Binder variants against a DUF5655 domain-containing protein from Pseudomonadota

Target sequence: MNNEATEKYLETAKKNVLAKTGKTVEHWAEVVKASGIEKVGQQVAMLKEKHGITHGYAQMICQIASGRLDASPDELLEMQFKGKESLRPLHDTITTYAGKLGKDVGIDPGKTATSLRRSKKFATIVPASKTRIDLGINLKGTPGTDRLAEEKPGAMCTHKVRLESAVDFDAEVKAWLKEAYEKA

Starting binder: SMEEDKEALVEFGKEAGASEADIAELKRLLAAMKTEEDAEFNADWVKHIKELKEKLKGASEAEKMEIYQETFEELMMFLRLRKLINKKNQ

Computed backbone of the complex, before any changes:
């Protein structure tokens, strides 16, 4: 699931809430917050009983209000790098370089990895340990080297480079990432 | 059980007059629901549908069908949102 598809569906859901209930999701989120009710099932019941909201819309409001779909890229990166914060500068160095490859580069942070894409994903950035980023790179047909390890069939990317510091993200690795971008 | 609840939701979709395509999508969405939280949502929907049917005992068949169709549309919207939430959290 990419952020574009999620954002479009969420926008549609919010429009439907407004049309069906007469008030925005943000309004209902404040009503839920002001109620002091913590359990979702009781929040749903309150919306139904006190505000006449149908069951499905009450559940959708509570799911959206929980913030599970509203996690910002920064919140996702905090989750991704929890306990691995020293690797954030390296991650940011990689995404800064990737963003310069072209105006069509999408940088999609997730809970466990960051994807780099054009129309297709061409790389992943994975904080694999407290001290190592595994940079997955799609270079189908390229022979592996000591640094550019071939992955097993079925892996997210065709190759992987292990990076422990900014020094490891050198011209050779940048060239591989650029080639993957050009082939995406 | 969750499997019994999923079967009840599929049966409701048929009662609401859902197309074969919508029933197939419903089954796919339900098959992806595996967590304890998903089981709670499914049970809650089954309970809601049972209560809805009780409230509508005296309604005309046209009135029942209209409300059933609206309820089915809401169920599908919720399940699609659940799919997005589950995928994003992985």
């Amino acid at each position: 699931m990419n952020n574009e598809a999620t954002e479009k569906y969420l926008e549609t859901a919010k429009k439907n809430v407004l049309a069906k209930t007469g008030k925005t999701v943000e309004h209902w989120a404040e009503v839920v917050k002001a109620s002091g009710i913590e359990k979702v099932g009781q929040q749903v019941a309150m919306l139904k009983e006190k505000h006449g909201i149908t069951h499905g819309y009450a559940q959708m409001i509570c799911q959206i209000a929980s913030g599970r779909l509203d996690a910002s890229p920064d919140e996702l990166l905090e989750m991704q790098f929890k306990g691995k914060e020293s690797l954030r500068p390296l991650h940011d160095t990689i995404t800064t370089y990737a963003g310069k490859l072209g105006k069509d580069v999408g940088i999609d942070p997730g809970k466990t990895a960051t994807s780099l894409r054009r129309s297709k994903k061409f790389a992943t950035i994975v904080p694999a340990s407290k001290t190592r980023i595994d940079l997955g790179i799609n270079l189908k047909g390229t022979p592996g080297t000591d640094r550019l390890a071939e992955e097993k069939p079925g892996a997210m990317c065709t190759h992987k480079v292990r990076l422990e510091s900014a020094v490891d993200f050198d011209a050779e690795v940048k060239a591989w990432l650029k080639e993957a971008y050009e082939k995406a | 059980s969750m499997e019994e609840d999923k079967e009840a939701l599929v049966e409701f979709g048929k009662e609401a007059g859902a197309s074969e395509a919508d029933i197939a999508e419903l089954k796919r969405l339900l098959a992806a629901m595996k967590t304890e939280e998903d089981a709670e949502f499914n049970a809650d929907w089954v309970k809601h549908i049972k209560e809805l049917k009780e409230k509508l005992k005296g309604a005309s068949e046209a009135e029942k069908m209209e409300i059933y169709q609206e309820t089915f549309e809401e169920l599908m919207m919720f399940l699609r949102l659940r799919k997005l939430i589950n995928k994003k959290n992985q």

All structures and binding effects here are computed predictions, and experiments might show something different.

1. What does M77K+L81H do to the starting binder, whose M77 touches target Y9, N16, Y57 and M60, and whose L81 touches target Y9, M60, Q63 and L69? Prediction: The mutant ranks far worse, so the start remains the current lead. No reliable pose emerges. This largely nonpolar patch probably disfavors charged or polar side chains.

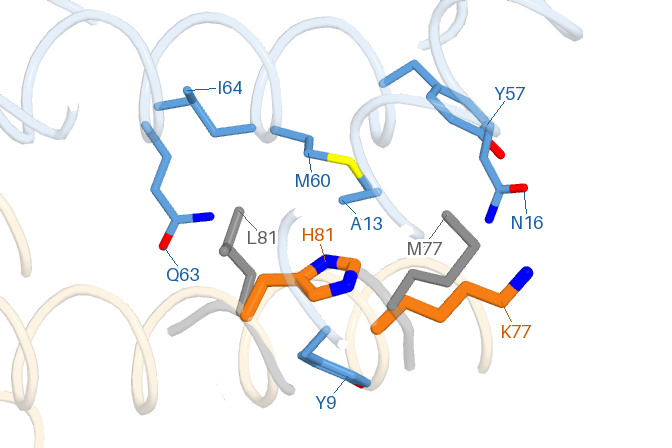
M77K+L81H, with old side chains gray, new ones orange and target residues, including Y9, Y57 and M60, blue. Throughout, dashed lines are the polar contacts of just the one model drawn; the discussion ignores those that don't recur across predictions.

2. How does F41N+R82L fare, given that F41 rests against target Q59 and Q63, while R82 hydrogen-bonds to Q63 near target R68? Prediction: It ranks about the same and is not kept. Both new residues only graze the target, while binder W45 gains a hydrogen bond to Q59. That bond and less repulsion from R68 may offset the losses.

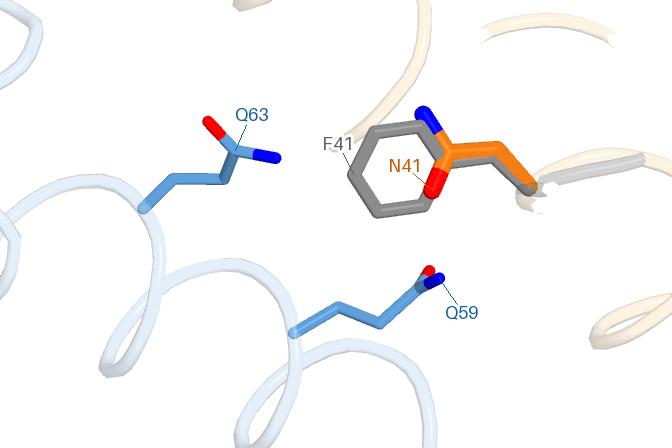
F41N beside target Q59 and Q63.

3. What follows from H48L+M77W+L81V, which alters the contact with target H55 and two residues lying against target M60? Prediction: This mutant is inferior by the score. Its placement is uncertain. All the new residues are hydrophobic, so shape may matter as well as nonpolar character.

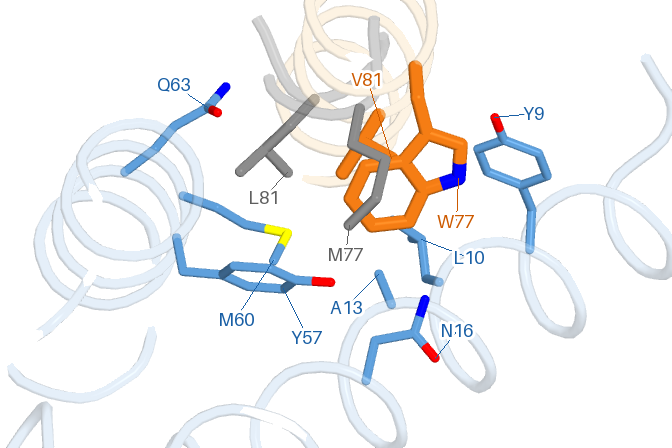
M77W+L81V among target Y9, N16, Y57, M60 and Q63.

4. Binder F78, L81 and I85 surround target Q63 and between them reach target Q59, M60 and L69. What about F78T+L81K+I85Y? Prediction: It ranks far worse. It cannot be placed with confidence, perhaps because added charge and altered sizes disrupt the nonpolar face of binder helix 4.

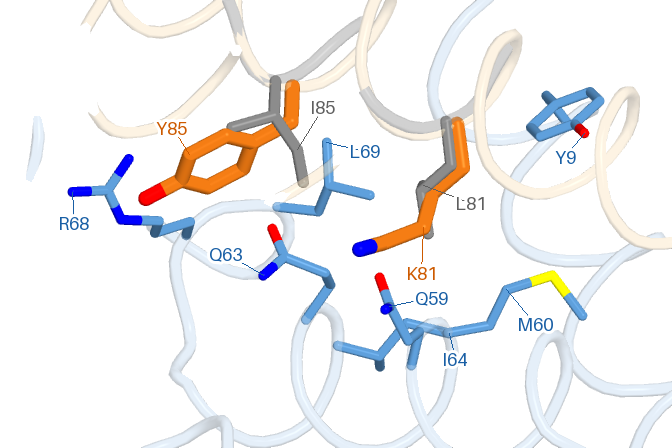
L81K+I85Y overlaid on the earlier pose, near target M60, Q63 and L69.

5. Does D44Q matter, when D44 on helix 3 hydrogen-bonds to target H55 and Q59? Prediction: The ranking hardly moves, and D44 stays. Glutamine retains the bond to Q59, which suggests that the charge and the H55 bond are dispensable.

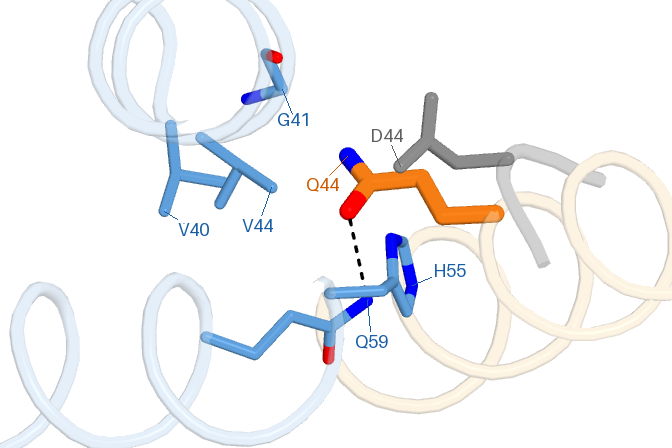
D44Q near target H55 and Q59.

6. What does M77V do alone, replacing a side chain that lies against target N16, Y57 and M60? Prediction: The mutant ranks worse. No dependable pose is found. Short, branched valine probably cannot match methionine's flexible reach, and it also suits a helix less well.

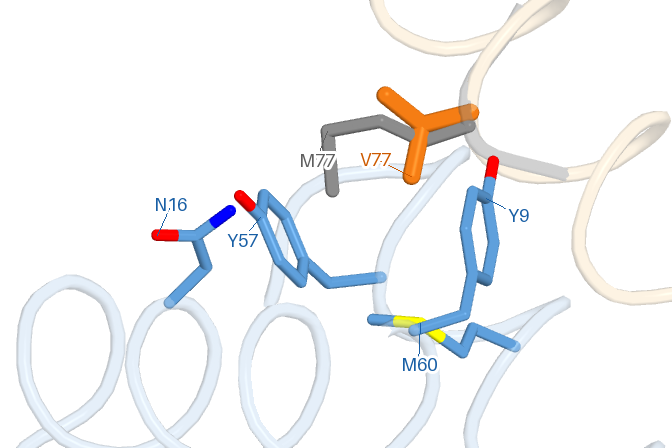
M77V with target Y9, N16, Y57 and M60.

7. Binder L84 leans on target M1 and Y9. How does L84V compare? Prediction: It is about level with the current lead, which stays. V84 touches target T6 and Y9 while other contacts rearrange, so this site appears to accommodate a smaller residue.

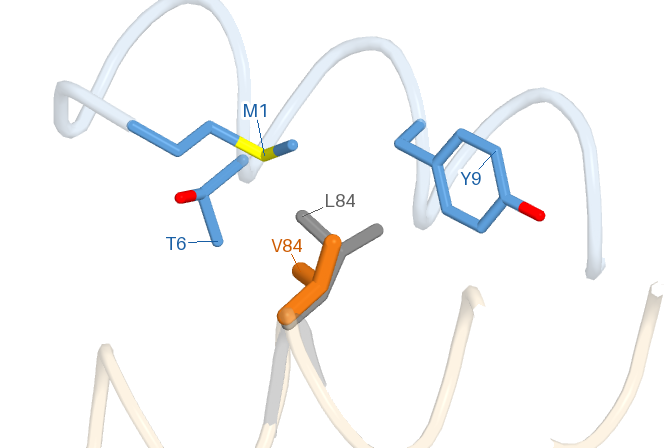
L84V beside target M1, T6 and Y9.

8. What comes of E37L+W45Y+F78H, where E37 forms a salt bridge with target R68, W45 meets target H55 and G56, and F78 meets target Q59 and Q63? Prediction: By the score, it is inferior. The pose is too uncertain to read, though losing the salt bridge or changing the aromatic packing could be responsible.

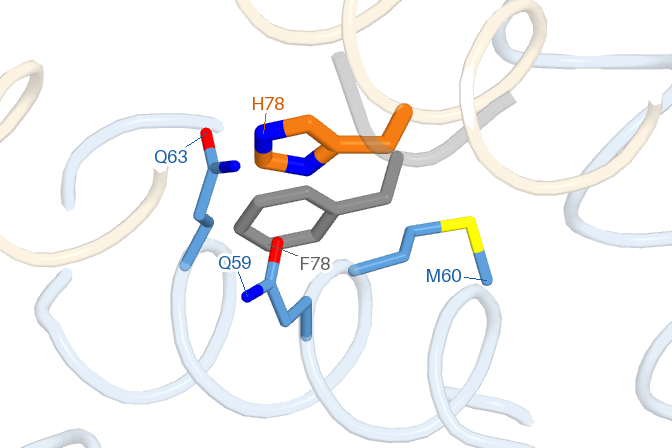
F78H next to target Q59, M60 and Q63.

9. And L84Q+N89H, with L84 against target M1 and Y9, and N89 just brushing target R68 and K111? Prediction: The ranking is essentially unchanged, and the mutant is set aside. H89 hydrogen-bonds to the R68 backbone and Q84 touches target T6 and Y9. Losses elsewhere, including binder L81's contact with target L69, may cancel any gain.

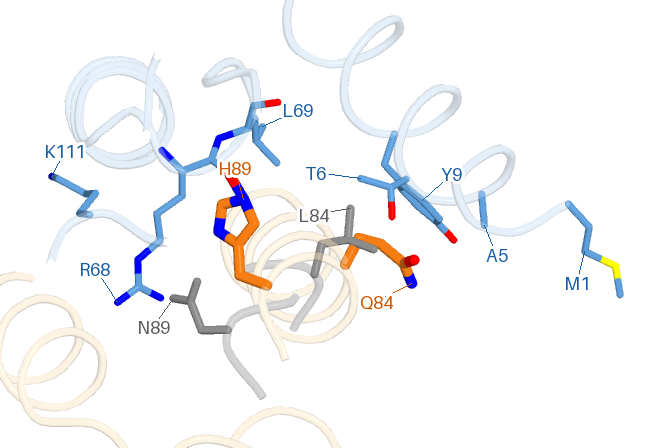
L84Q+N89H with target T6, Y9, R68 and K111.

10. Binder H48 sits against target H55, and binder R80 against target Y9. What is the effect of H48N+R80E? Prediction: The mutant ranks better and becomes the current lead. Both contacts persist, and N48 adds a hydrogen bond to target K48. Either that bond or the charge reversal at position 80 could contribute.

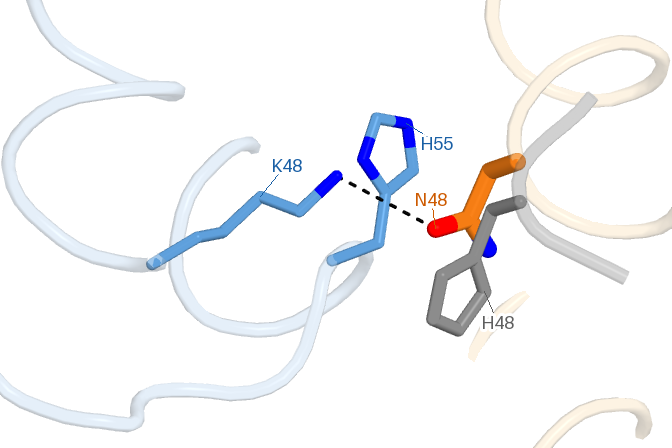
H48N near target K48 and H55.

11. How does this lead respond to M77V+L84K, when both old residues contact target Y9 and M77 also reaches target N16 and M60? Prediction: The result ranks far worse. The binder shifts, with V77 against target A13 and M60 and K84 in a salt bridge with target E7, while binder L81 leaves Y9. Since M77V also hurts alone, it is a likely contributor.

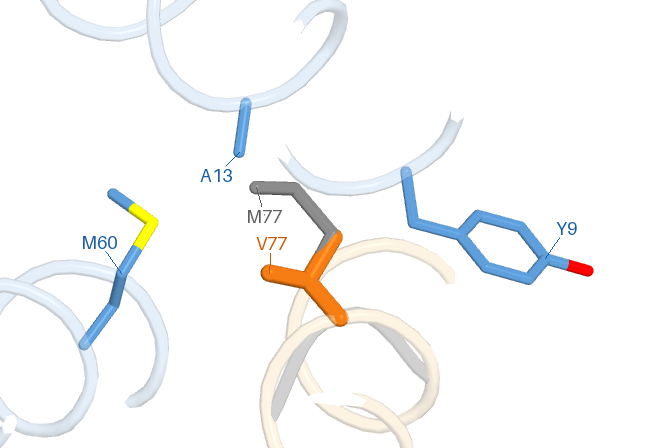
M77V with target Y9, A13 and M60.

12. What happens with F41L+L81D, where F41 contacts target Q59 and Q63, and L81 nestles among target Y9, M60, Q63 and L69? Prediction: It is far inferior by the score. No trustworthy pose results. Burying aspartate's charge among nonpolar groups is a plausible cause, although F41L is not tested separately.

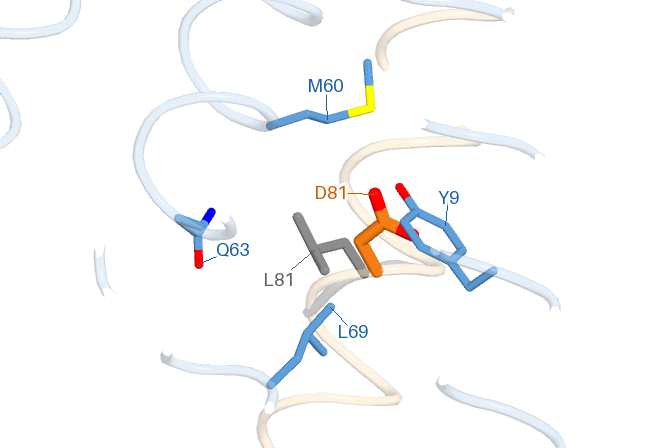
L81D overlaid on the earlier pose, among target Y9, M60, Q63 and L69.

13. Binder N89 now only skims target K111. What does N89H do by itself? Prediction: It is superior by the score and becomes the current lead. H89 hydrogen-bonds to the backbone of target R68. Binder K88 moves its hydrogen bond from the backbone of target L69 to that of D70 and gains a salt bridge with target E75. These links may secure the helix end. The level result in mutant 9 could reflect L84Q or the different parent.

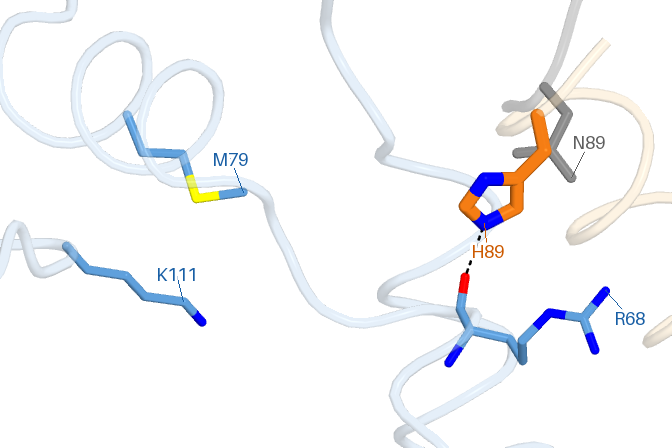
N89H near target R68, M79 and K111.

14. What about N48E+E74Q+L81T? Binder N48 touches target H55, E74 hydrogen-bonds to target T54 and the G56 backbone, and L81 covers the patch around target M60. Prediction: This combination ranks far worse. Its binding mode is unresolved. Weaker hydrogen bonding at 74 or lost nonpolar bulk at 81 may be to blame.

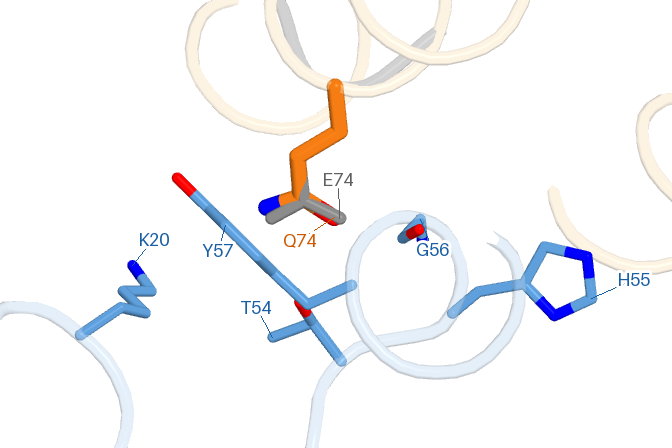
E74Q overlaid on the earlier pose, near target T54, G56 and Y57.

15. Where does F41Y+E74R+I85V land, with F41 on target Q59 and Q63, E74 bonded to target T54 and G56, and I85 on target Q63, R68 and L69? Prediction: The score makes it far inferior. No convincing placement appears. Arginine cannot accept hydrogen bonds as glutamate does, which may explain part of the drop.

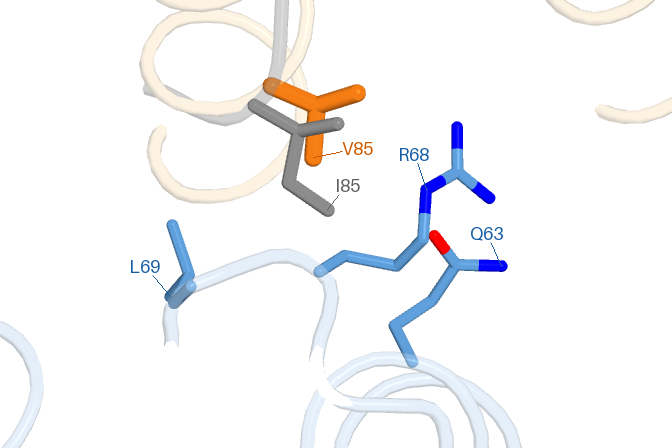
I85V overlaid on the earlier pose, beside target Q63, R68 and L69.

16. Binder E40 and K87 have no consistent target contact, while N48 rests on target H55. What does E40Q+N48H+K87E bring? Prediction: It ranks better and takes over as the current lead. The restored H48 touches H55, E87 grazes target N2, and Q40 still has no regular partner. Binder D44 loses its hydrogen bonds to target H55 and Q59. The contacts do not explain the gain.

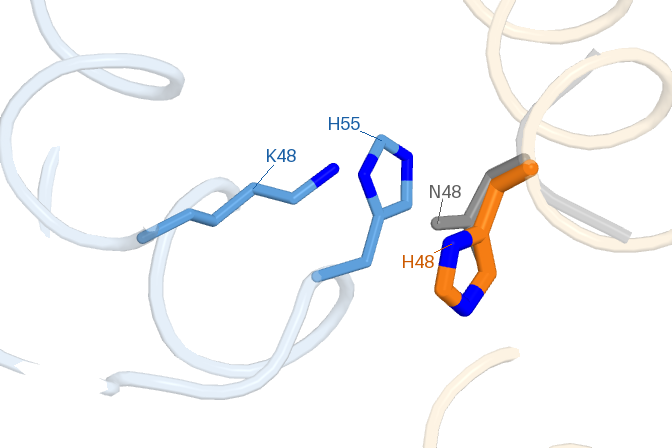
N48H with target K48 and H55.

17. How does F41H+E87S rank, given that F41 lies against target Q63 and E87 scarcely reaches target N2? Prediction: It roughly ties, leaving the current lead in place. S87 hydrogen-bonds to N2, but H41 makes only glancing contact, and binder K88 and H89 lose their bonds to the target backbone. These changes may balance out.

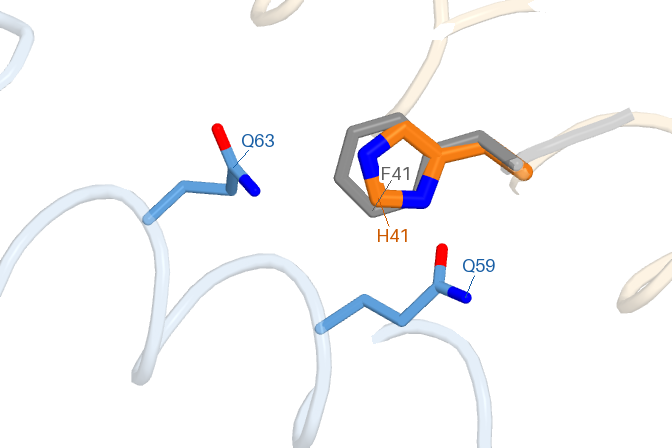
F41H beside target Q59 and Q63.

The best design overall is mutant 16, which ranks far better than the start and has a confidently predicted interface. It carries E40Q+R80E+K87E+N89H, with position 48 back to histidine.

Final binder: SMEEDKEALVEFGKEAGASEADIAELKRLLAAMKTEEDAQFNADWVKHIKELKEKLKGASEAEKMEIYQETFEELMMFLELRKLINEKHQ

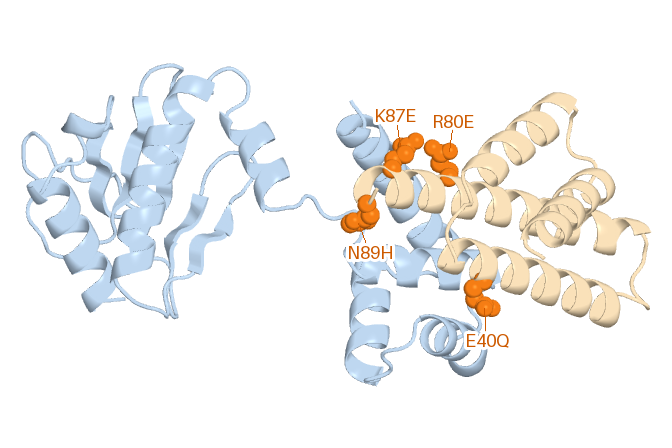
The final complex, with the target pale blue, the binder pale orange and side chains that differ from the start as orange spheres.

What does this target want from a binder? The predictions favor a nonpolar face on helix 4, with methionine at 77 and leucine at 81 against target Y9 and M60, flanked by F78 and I85. They favor polar links at either end: binder E74 to target T54 and G56, and binder K88 and H89 to the target's R68–D70 loop and E75. On helix 3, the best design retains E37 opposite target R68 and rings at 45 and 48 against target H55, while positions 41, 44 and 84 tolerate some change. The predictions disfavor valine at 77 and every tested combination that replaces L81 or E74. Support for keeping E37, W45, E74, F78, L81 and I85, and for the glutamates at 80 and 87, comes only from combined substitutions, so their individual importance remains an inference.